# Design review: a minibinder for cyclic pyranopterin monophosphate synthase

The target is a bacterial cyclic pyranopterin monophosphate synthase, an enzyme of molybdenum cofactor biosynthesis. Its site combines an exposed strand edge with a neighboring, largely hydrophobic helical face.

Target sequence: MVDVGDKPPTKRVALAMGRIELPPEVLRDVLAGRIPKGDVLAVAQVAGIMGAKLTPQLVPLCHPLPGLEGVDIRLEAGEGEIIVYAEVRCTGKTGVEMEAMTACAAALLAVYDMCKSRAPGAAIREIVLLAKEGGKSGRWTRNRG

Starting binder, 63 residues: MKKRFYVSRLKFDFGGDFEDLDNDSGFEFEYYVDEDYEDPEDVFPTEKSLKLIKKLLKKVFEV

Folding the sequences together gives this model.
């Protein structure tokens, strides 16, 4: 196979999810803006964006990206949990699945940090890739079965 | 009876050249309050959240 000269950048997208369990009373205070350290949701979402950008510094064999095009952080709440979804987009020669998963991890650590005085037992339970698209292999999605 | 609901979203576009957060360009922030979940006396301070987000997003460009 000839490995020369015609590997253009392609559009790459990845979607990841993570979740953290919290005592229901603490979750209620997070959602109502009653946590003393400040706005947990805003801080967690920005931490996720920073995590995506910093991925090559945290995952040493991940290829550095010259620049991400966008990060979409979405939060949901459930019974005793916060769920984060991170979608990362770039145009490049490698996928962004590690950036999406790192975004989830960073967001959830920020939640933990801001809640830890009242919920030291909070636990990150899951960080998974849900989908990726782009490159030669095309689209992959997690089978929920 | 697990119940999930949408709470918040922050969409950020790096754009390569995005440098002016003071004009609210390059990001979208939403906060949704589910009436069935929230105590009526609780009010989430959206204006303070936006100011905090802008301050923190400037740090994204510093790293």
């Amino acid at each position: 196979m000839v490995d020369v000269g015609d590997k253009p950048p392609t559009k790459r997208v990845a979607l990841a999810m993570g979740r953290i369990e919290l005592p229901p009373e603490v979750l209620r205070d997070v959602l109502a803006g009653r946590i003393p350290k400040g706005d947990v949701l805003a801080v967690a979402q920005v931490a996720g964006i920073m995590g995506a950008k910093l991925t090559p510094q945290l995952v040493p064999l991940c290829h550095p990206l010259p620049g991400l095009e966008g990060v979409d952080i979405r939060l949901e709440a459930g019974e005793g949990e916060i769920i984060v979804y991170a979608e990362v987009r770039c145009t490049g020669k490698t996928g962004v699945e590690m950036e999406a998963m790192t975004a989830c991890a960073a967001a959830l650590l920020a939640v933990y940090d801001m809640c830890k005085s009242r919920a030291p037992g909070a636990a990150i339970r899951e960080i998974v890739l849900l989908a990726k698209e782009g490159g030669k292999s095309g689209r992959w999605t997690r089978n929920r079965g | 009876m697990k119940k999930r609901f949408y709470v918040s979203r922050l969409k950020f576009d790096f754009g390569g050249d995005f440098e002016d957060l003071d004009n609210d360009s390059g990001f979208e922030f939403e906060y949704y309050v589910d009436e069935d979940y929230e105590d009526p006396e609780d009010v989430f301070p959206t204006e303070k959240s936006l100011k905090l987000i802008k301050k923190l997003l400037k740090k994204v460009f510093e790293v």

The binder's first strand pairs with the target's backbone from Glu69 to Ala77, while its second helix lies along the target's Ala42, Val46 and Met50. All structures and binding effects here come from computation, not measurement. Each round makes substitutions in the parent, the best design so far.

## The paired strand and its flanking loops

Round 1 examines K2S and S8Q. Binder Lys2 forms a salt bridge with target Glu81 near target Arg19, and binder Ser8 hydrogen-bonds to target Gln45. Predicted binding is enhanced, and both substitutions carry forward. Gln8 adds packing and a backbone hydrogen bond with Gln45, while Ser2 gives up the bridge. Either glutamine's longer reach or relief of repulsion from Arg19 could be responsible.

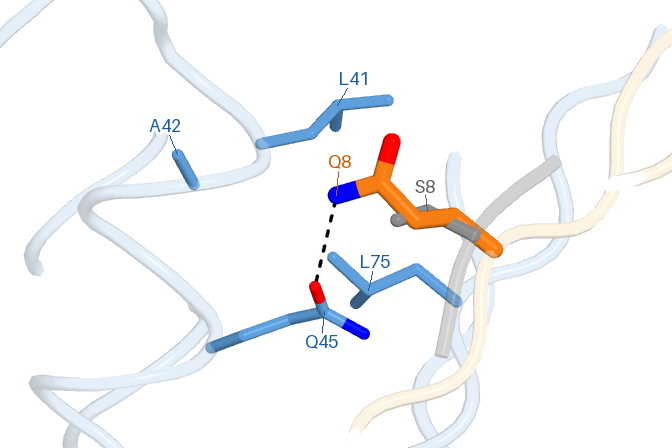
S8Q beside target Leu41 and Gln45, with the old side chain gray, the new one orange and target residues blue. Throughout, dashed lines are the polar contacts of just the one model drawn; the text follows the consensus of the predictions, so the two can differ.

Round 2 brings F12Y, where the binder rests on target Ile49, and D13S, where it grazes target Glu69 and Gly70. With these in place, modelled binding is weaker than the parent's. Local contacts persist, but binder Val60 loses Ile49, so the added hydroxyl may disturb packing between strand and helix.

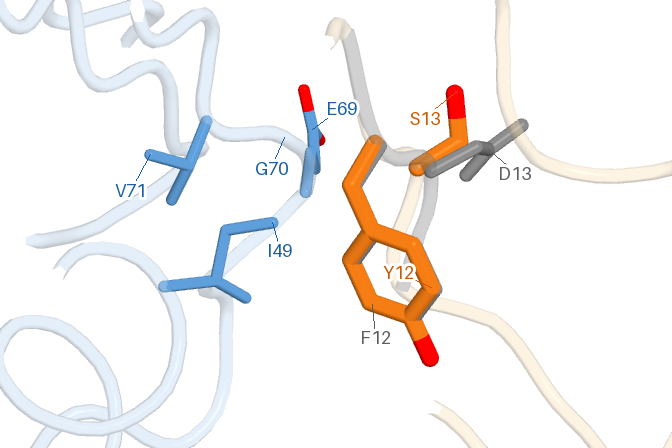
F12Y and D13S with target Ile49, Glu69, Gly70 and Val71.

In round 3 the binder is altered by Q8H, at its contact with target Gln45, and Y37R, at a faint contact with target Leu31. Its predicted grip loosens. No reliable placement emerges, so contacts cannot explain the loss.

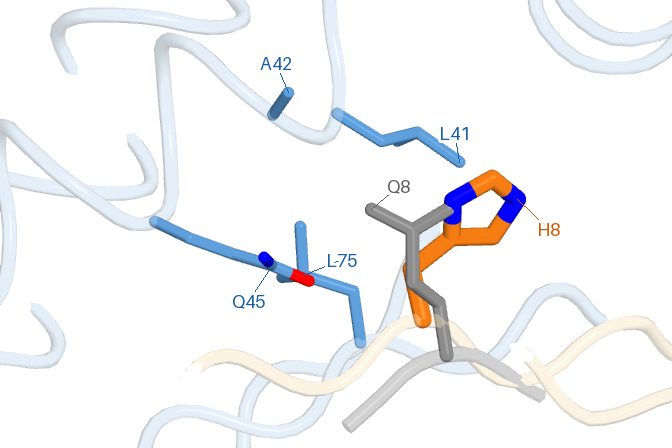
Q8H near target Leu41, Gln45 and Leu75.

Round 4 examines K11N and F14V. Binder Lys11 lies against target Asp72, and binder Phe14 spans the target's Lys53 and Leu68 through Val71. Computed binding is diminished. Asn11 gains a hydrogen bond to target Arg89, but Val14 reaches only Leu68 and Glu69, suggesting that the ring's broad coverage is missed.

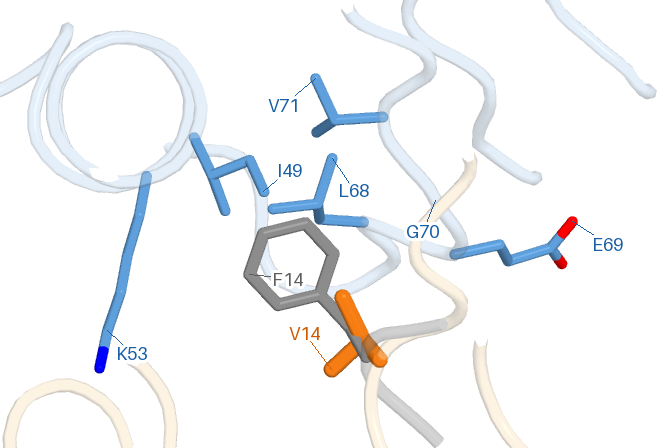
F14V among target Ile49, Lys53 and Leu68 through Val71.

Round 5 pairs F5W, where the binder meets target Ala77 and Gly78, with F14E, which replaces that same broad ring. With both present, predicted binding about matches the parent's, and neither is kept. Trp5 extends to the target's Pro24, Leu27, Arg28 and Leu31, while Glu14 retains only backbone pairing. A gain at one end of the strand may cancel a loss at the other.

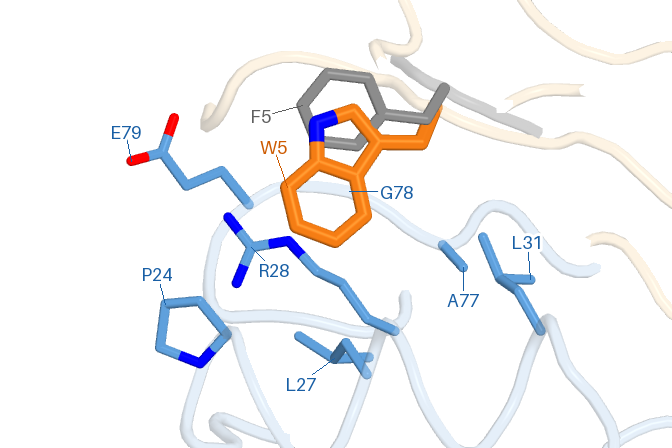
F5W with target Pro24, Leu27, Arg28, Leu31 and Gly78.

Round 6 alters the binder by F5Y, beside target Gly78, and L10Q, where leucine contacts target Gln45 and Ile49. Its modelled grip loosens sharply, leaving no dependable pose. A polar amide in the leucine's hydrophobic seat is a plausible cause, though it is not tested alone.

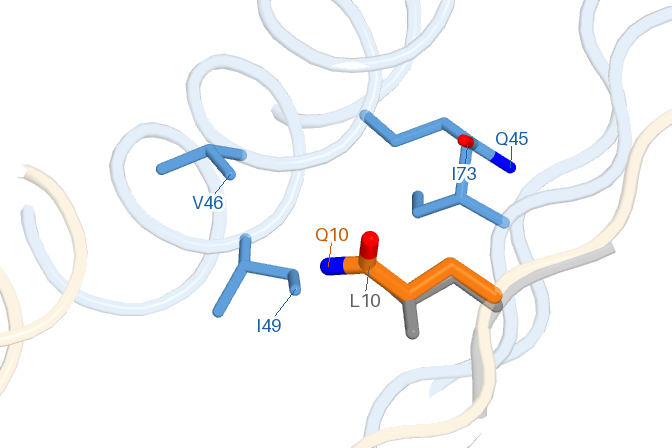
L10Q among target Gln45, Val46, Ile49 and Ile73.

Round 7 examines V7F, over target Arg74 and Glu76, and F12M, against target Ile49. Binding is predicted to diminish. Binder Phe7 finds no new partners, and Met12 keeps its backbone pairing but loses Ile49. A flexible chain probably fills this space less well than a ring.

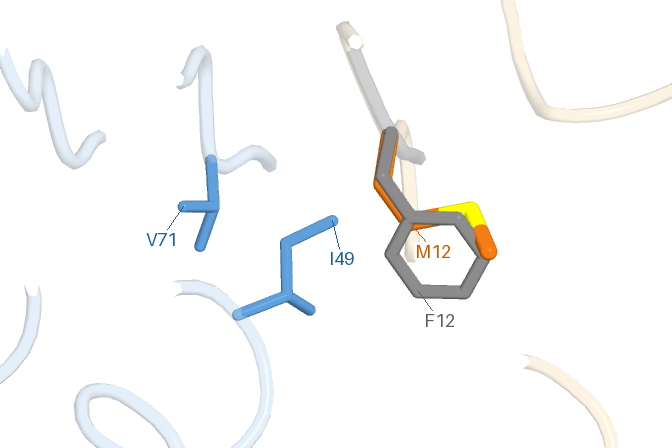
F12M beside target Ile49 and Val71.

## Contacts with the target's helices

Round 8 introduces Y6W, where the binder leans on target Leu31 and Leu41, and L57H, where it covers target Val46. With these in place, computed binding is far weaker than the parent's, and the binder's position is uncertain. Tryptophan may crowd its site, or histidine may be too polar for the valine surface.

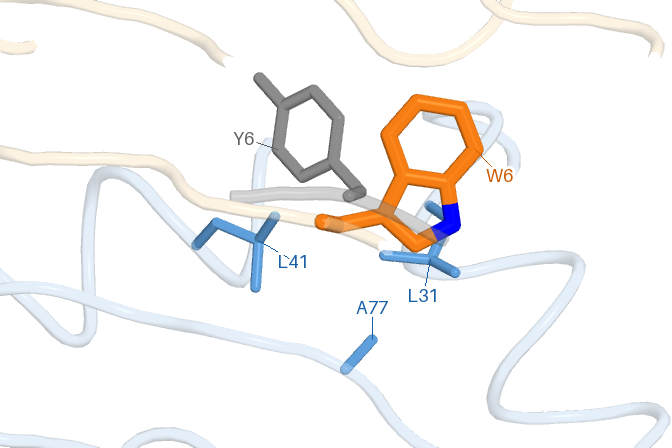
Y6W with target Leu31, Leu41 and Ala77.

Round 9 alters the binder by F5M, Y6V and L52Y. Its Phe5 meets target Gly78, its Tyr6 meets target Leu31 and Leu41, and its Leu52 skims target Asp39, Ala42 and Val43. The predicted grip loosens. Tyr52 settles onto those neighbors, but Met5 loses Gly78 and Val6 loses Leu41, and these losses seem to outweigh the gain.

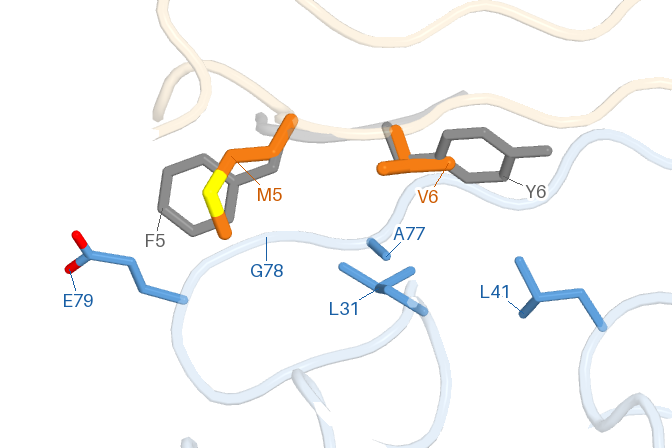
Y6V and F5M with target Leu31, Leu41, Ala77 and Gly78.

## The binder's termini and the interface rim

Round 10 examines R4V, L21I and V63Y. Binder Arg4 forms a salt bridge with target Glu76, binder Leu21 has no lasting target contact, and binder Val63 touches target Lys53 and Leu54. Modelled binding is enhanced, and all three enter the parent. Val4 still lies against Glu76, Tyr63 shifts to target Met50, and binder Asp42 and Phe44 gain contacts with the target's Leu31, Ala32 and Arg34. That loop engagement may help, but no single substitution can be credited.

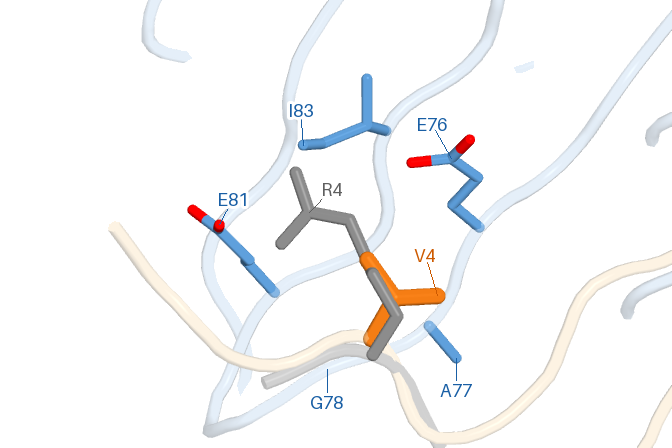
R4V near target Glu76, Glu81 and Ile83.

Round 11 brings S2Y and Q8V, replacing binder residues that hydrogen-bond to target Glu81 and Gln45, respectively. With these in place, expected binding is about the same, and the parent stays. Tyr2 bonds to target Glu76 and touches target Ile83, while Val8 sits against target Leu41, Gln45 and Leu75. The new contacts may offset the lost bonds.

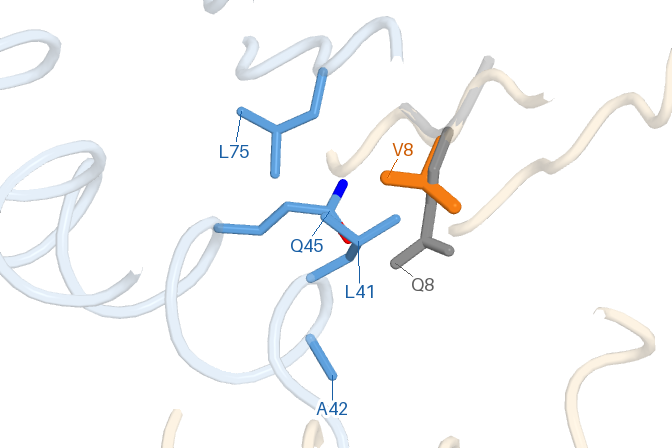
Q8V among target Leu41, Gln45 and Leu75.

Round 12 alters the binder by S2T, Y37Q and F61W. Its Ser2 bonds to target Glu81, its Tyr37 brushes target Arg28 and Leu31, and its Phe61 brushes target Lys53. The computed grip loosens. Thr2 keeps the bond and adds packing, but Gln37 disengages and binder Phe44 loses target Leu31 and Ala32. Which substitution is at fault is unclear.

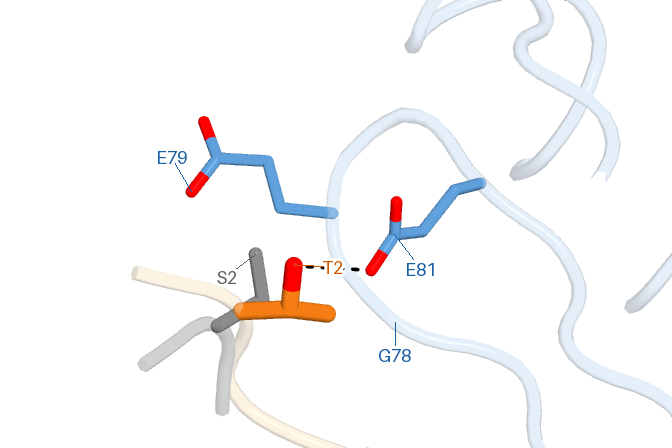
S2T beside target Gly78, Glu79 and Glu81.

Round 13 examines Y6M, against target Leu31 and Leu41, and D42H, at the salt bridge to target Arg34. Predicted binding is essentially unaffected, and neither is adopted. Binder Met6 retains both leucines and adds packing with target Ala77, while His42 drops the bridge. A long hydrophobic chain can apparently stand in for the ring.

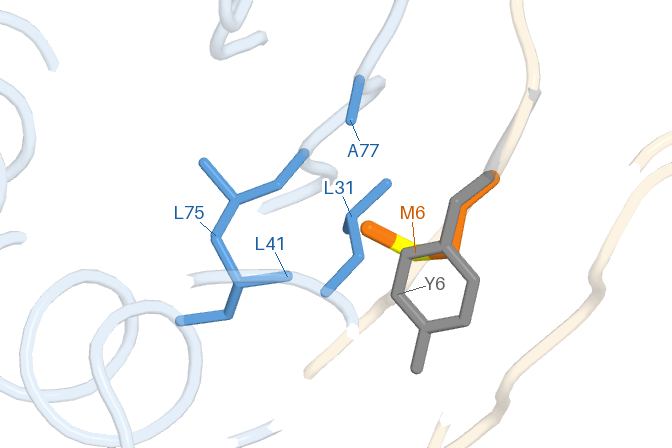
Y6M with target Leu31, Leu41, Leu75 and Ala77.

## The second helix and the start of the strand

Round 14 combines F5L, D42E and L57A, at binder residues touching the target's Gly78, Arg34 and Val46, respectively. With these in place, modelled binding is far weaker than the parent's, without a trustworthy pose. Alanine may leave Val46 uncovered, although the other substitutions could contribute.

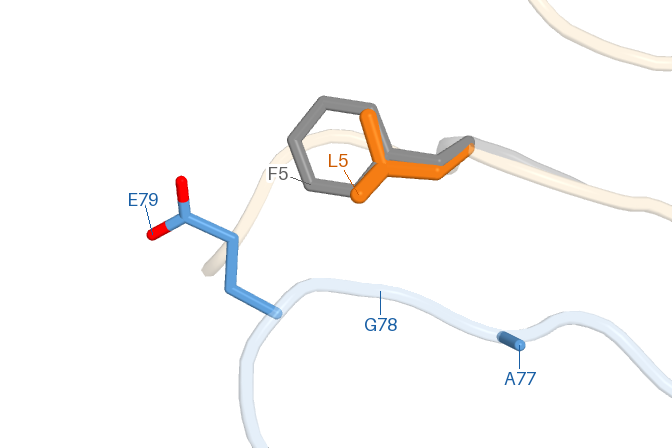
F5L beside target Ala77, Gly78 and Glu79.

Round 15 alters the binder by S49T, at its hydrogen bond to target Asp39, and Y63V, at its contact with target Met50. The predicted grip tightens, and both carry forward. Thr49 keeps the bond and Val63 returns to target Lys53 and Leu54, where a compact side chain may fit better. The loop contacts gained in round 10 disappear, suggesting they are dispensable.

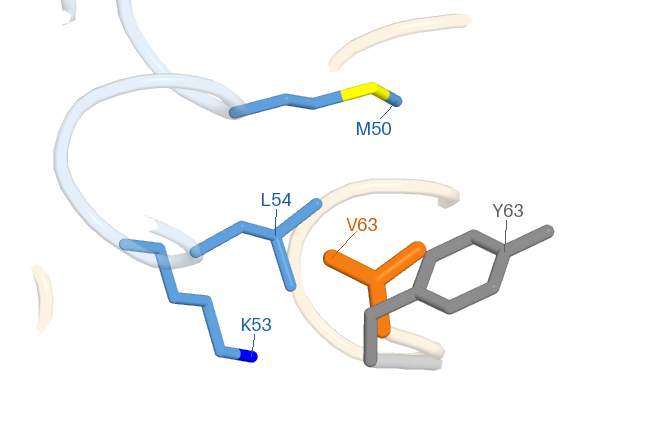
Y63V with target Met50, Lys53 and Leu54.

Round 16 examines the reversions V4R, against target Glu76, and T49S, at the bond to target Asp39. Computed binding is diminished. Binder Arg4 regains its salt bridge and Ser49 keeps its bond, but binder Gln8 loses part of its hold on target Gln45. Valine, threonine or both may seat the binder better.

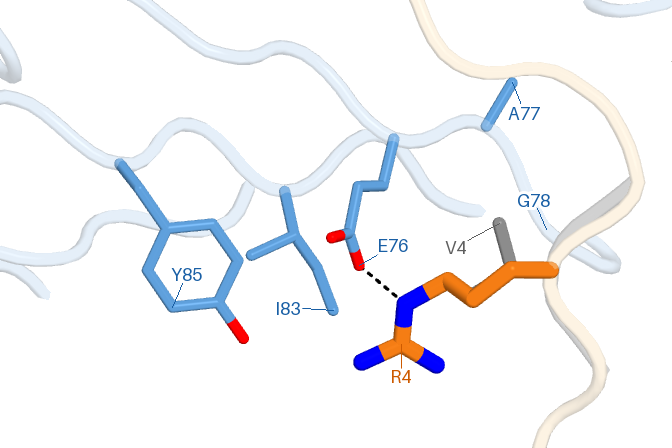
V4R near target Glu76, Ile83 and Tyr85.

Round 17 introduces F5Y, S25E and F61L. Binder Phe5 lies over target Gly78 and Glu79, binder Ser25 has no stable target contact, and binder Phe61 grazes target Lys53. With these in place, predicted binding is stronger than the parent's, and all are kept. Contacts at the substituted positions are unchanged and do not explain the gain. It may be indirect, since binder Asp13 now forms a salt bridge with target Arg89 and binder Val63 reaches target Met50.

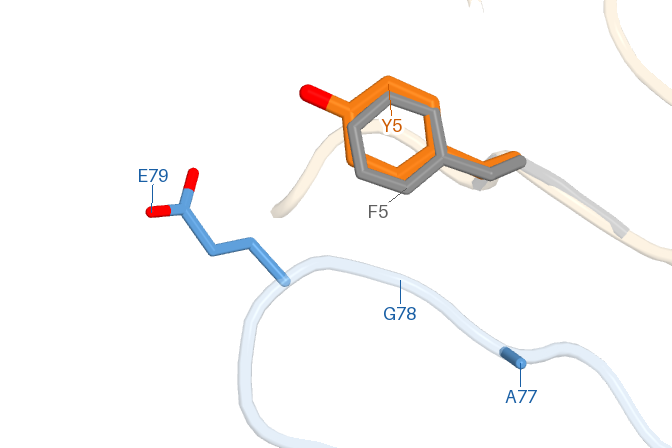
F5Y beside target Ala77, Gly78 and Glu79.

## The interface as a whole

The best design comes from round 17 and is predicted to bind far better than the start. It carries K2S, R4V, F5Y, S8Q, L21I, S25E, S49T and F61L.

Final sequence: MSKVYYVQRLKFDFGGDFEDIDNDEGFEFEYYVDEDYEDPEDVFPTEKTLKLIKKLLKKVLEV

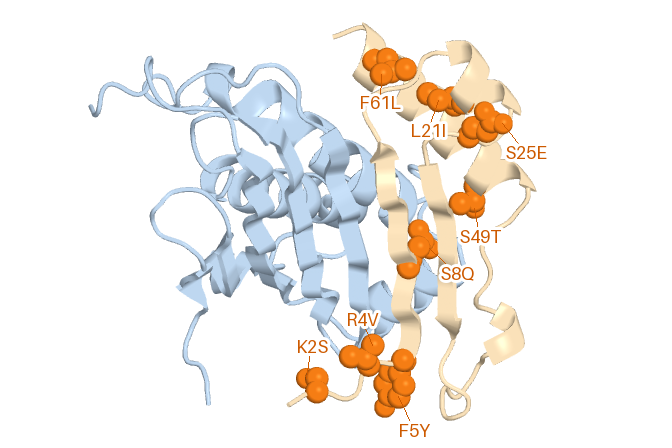
The final complex, with the target pale blue, the binder pale orange and side chains that differ from the start as orange spheres.

The predictions favor a binder strand paired along the target's Glu69 to Ala77, backed by hydrophobic side chains. Because substitutions come in groups, individual preferences remain inferences. On the binder, Leu10 and Phe12 cover target Ile49, Phe14 caps the strand, and position 5 does best with an aromatic ring. Position 6 accepts tyrosine or methionine, both long enough to reach target Leu41. Position 8 suits glutamine for bonding to target Gln45, with valine apparently tolerated.

On the binder's helix, the models favor a hydroxyl at position 49 for target Asp39, and aliphatic residues at 53, 56, 57, 60 and the terminal 63 for the hydrophobic face. They disfavor designs with a polar residue at 10, histidine or alanine at 57, tryptophan or valine at 6, or tyrosine or methionine at 12. Extra salt bridges at the rim do not reliably improve predicted binding.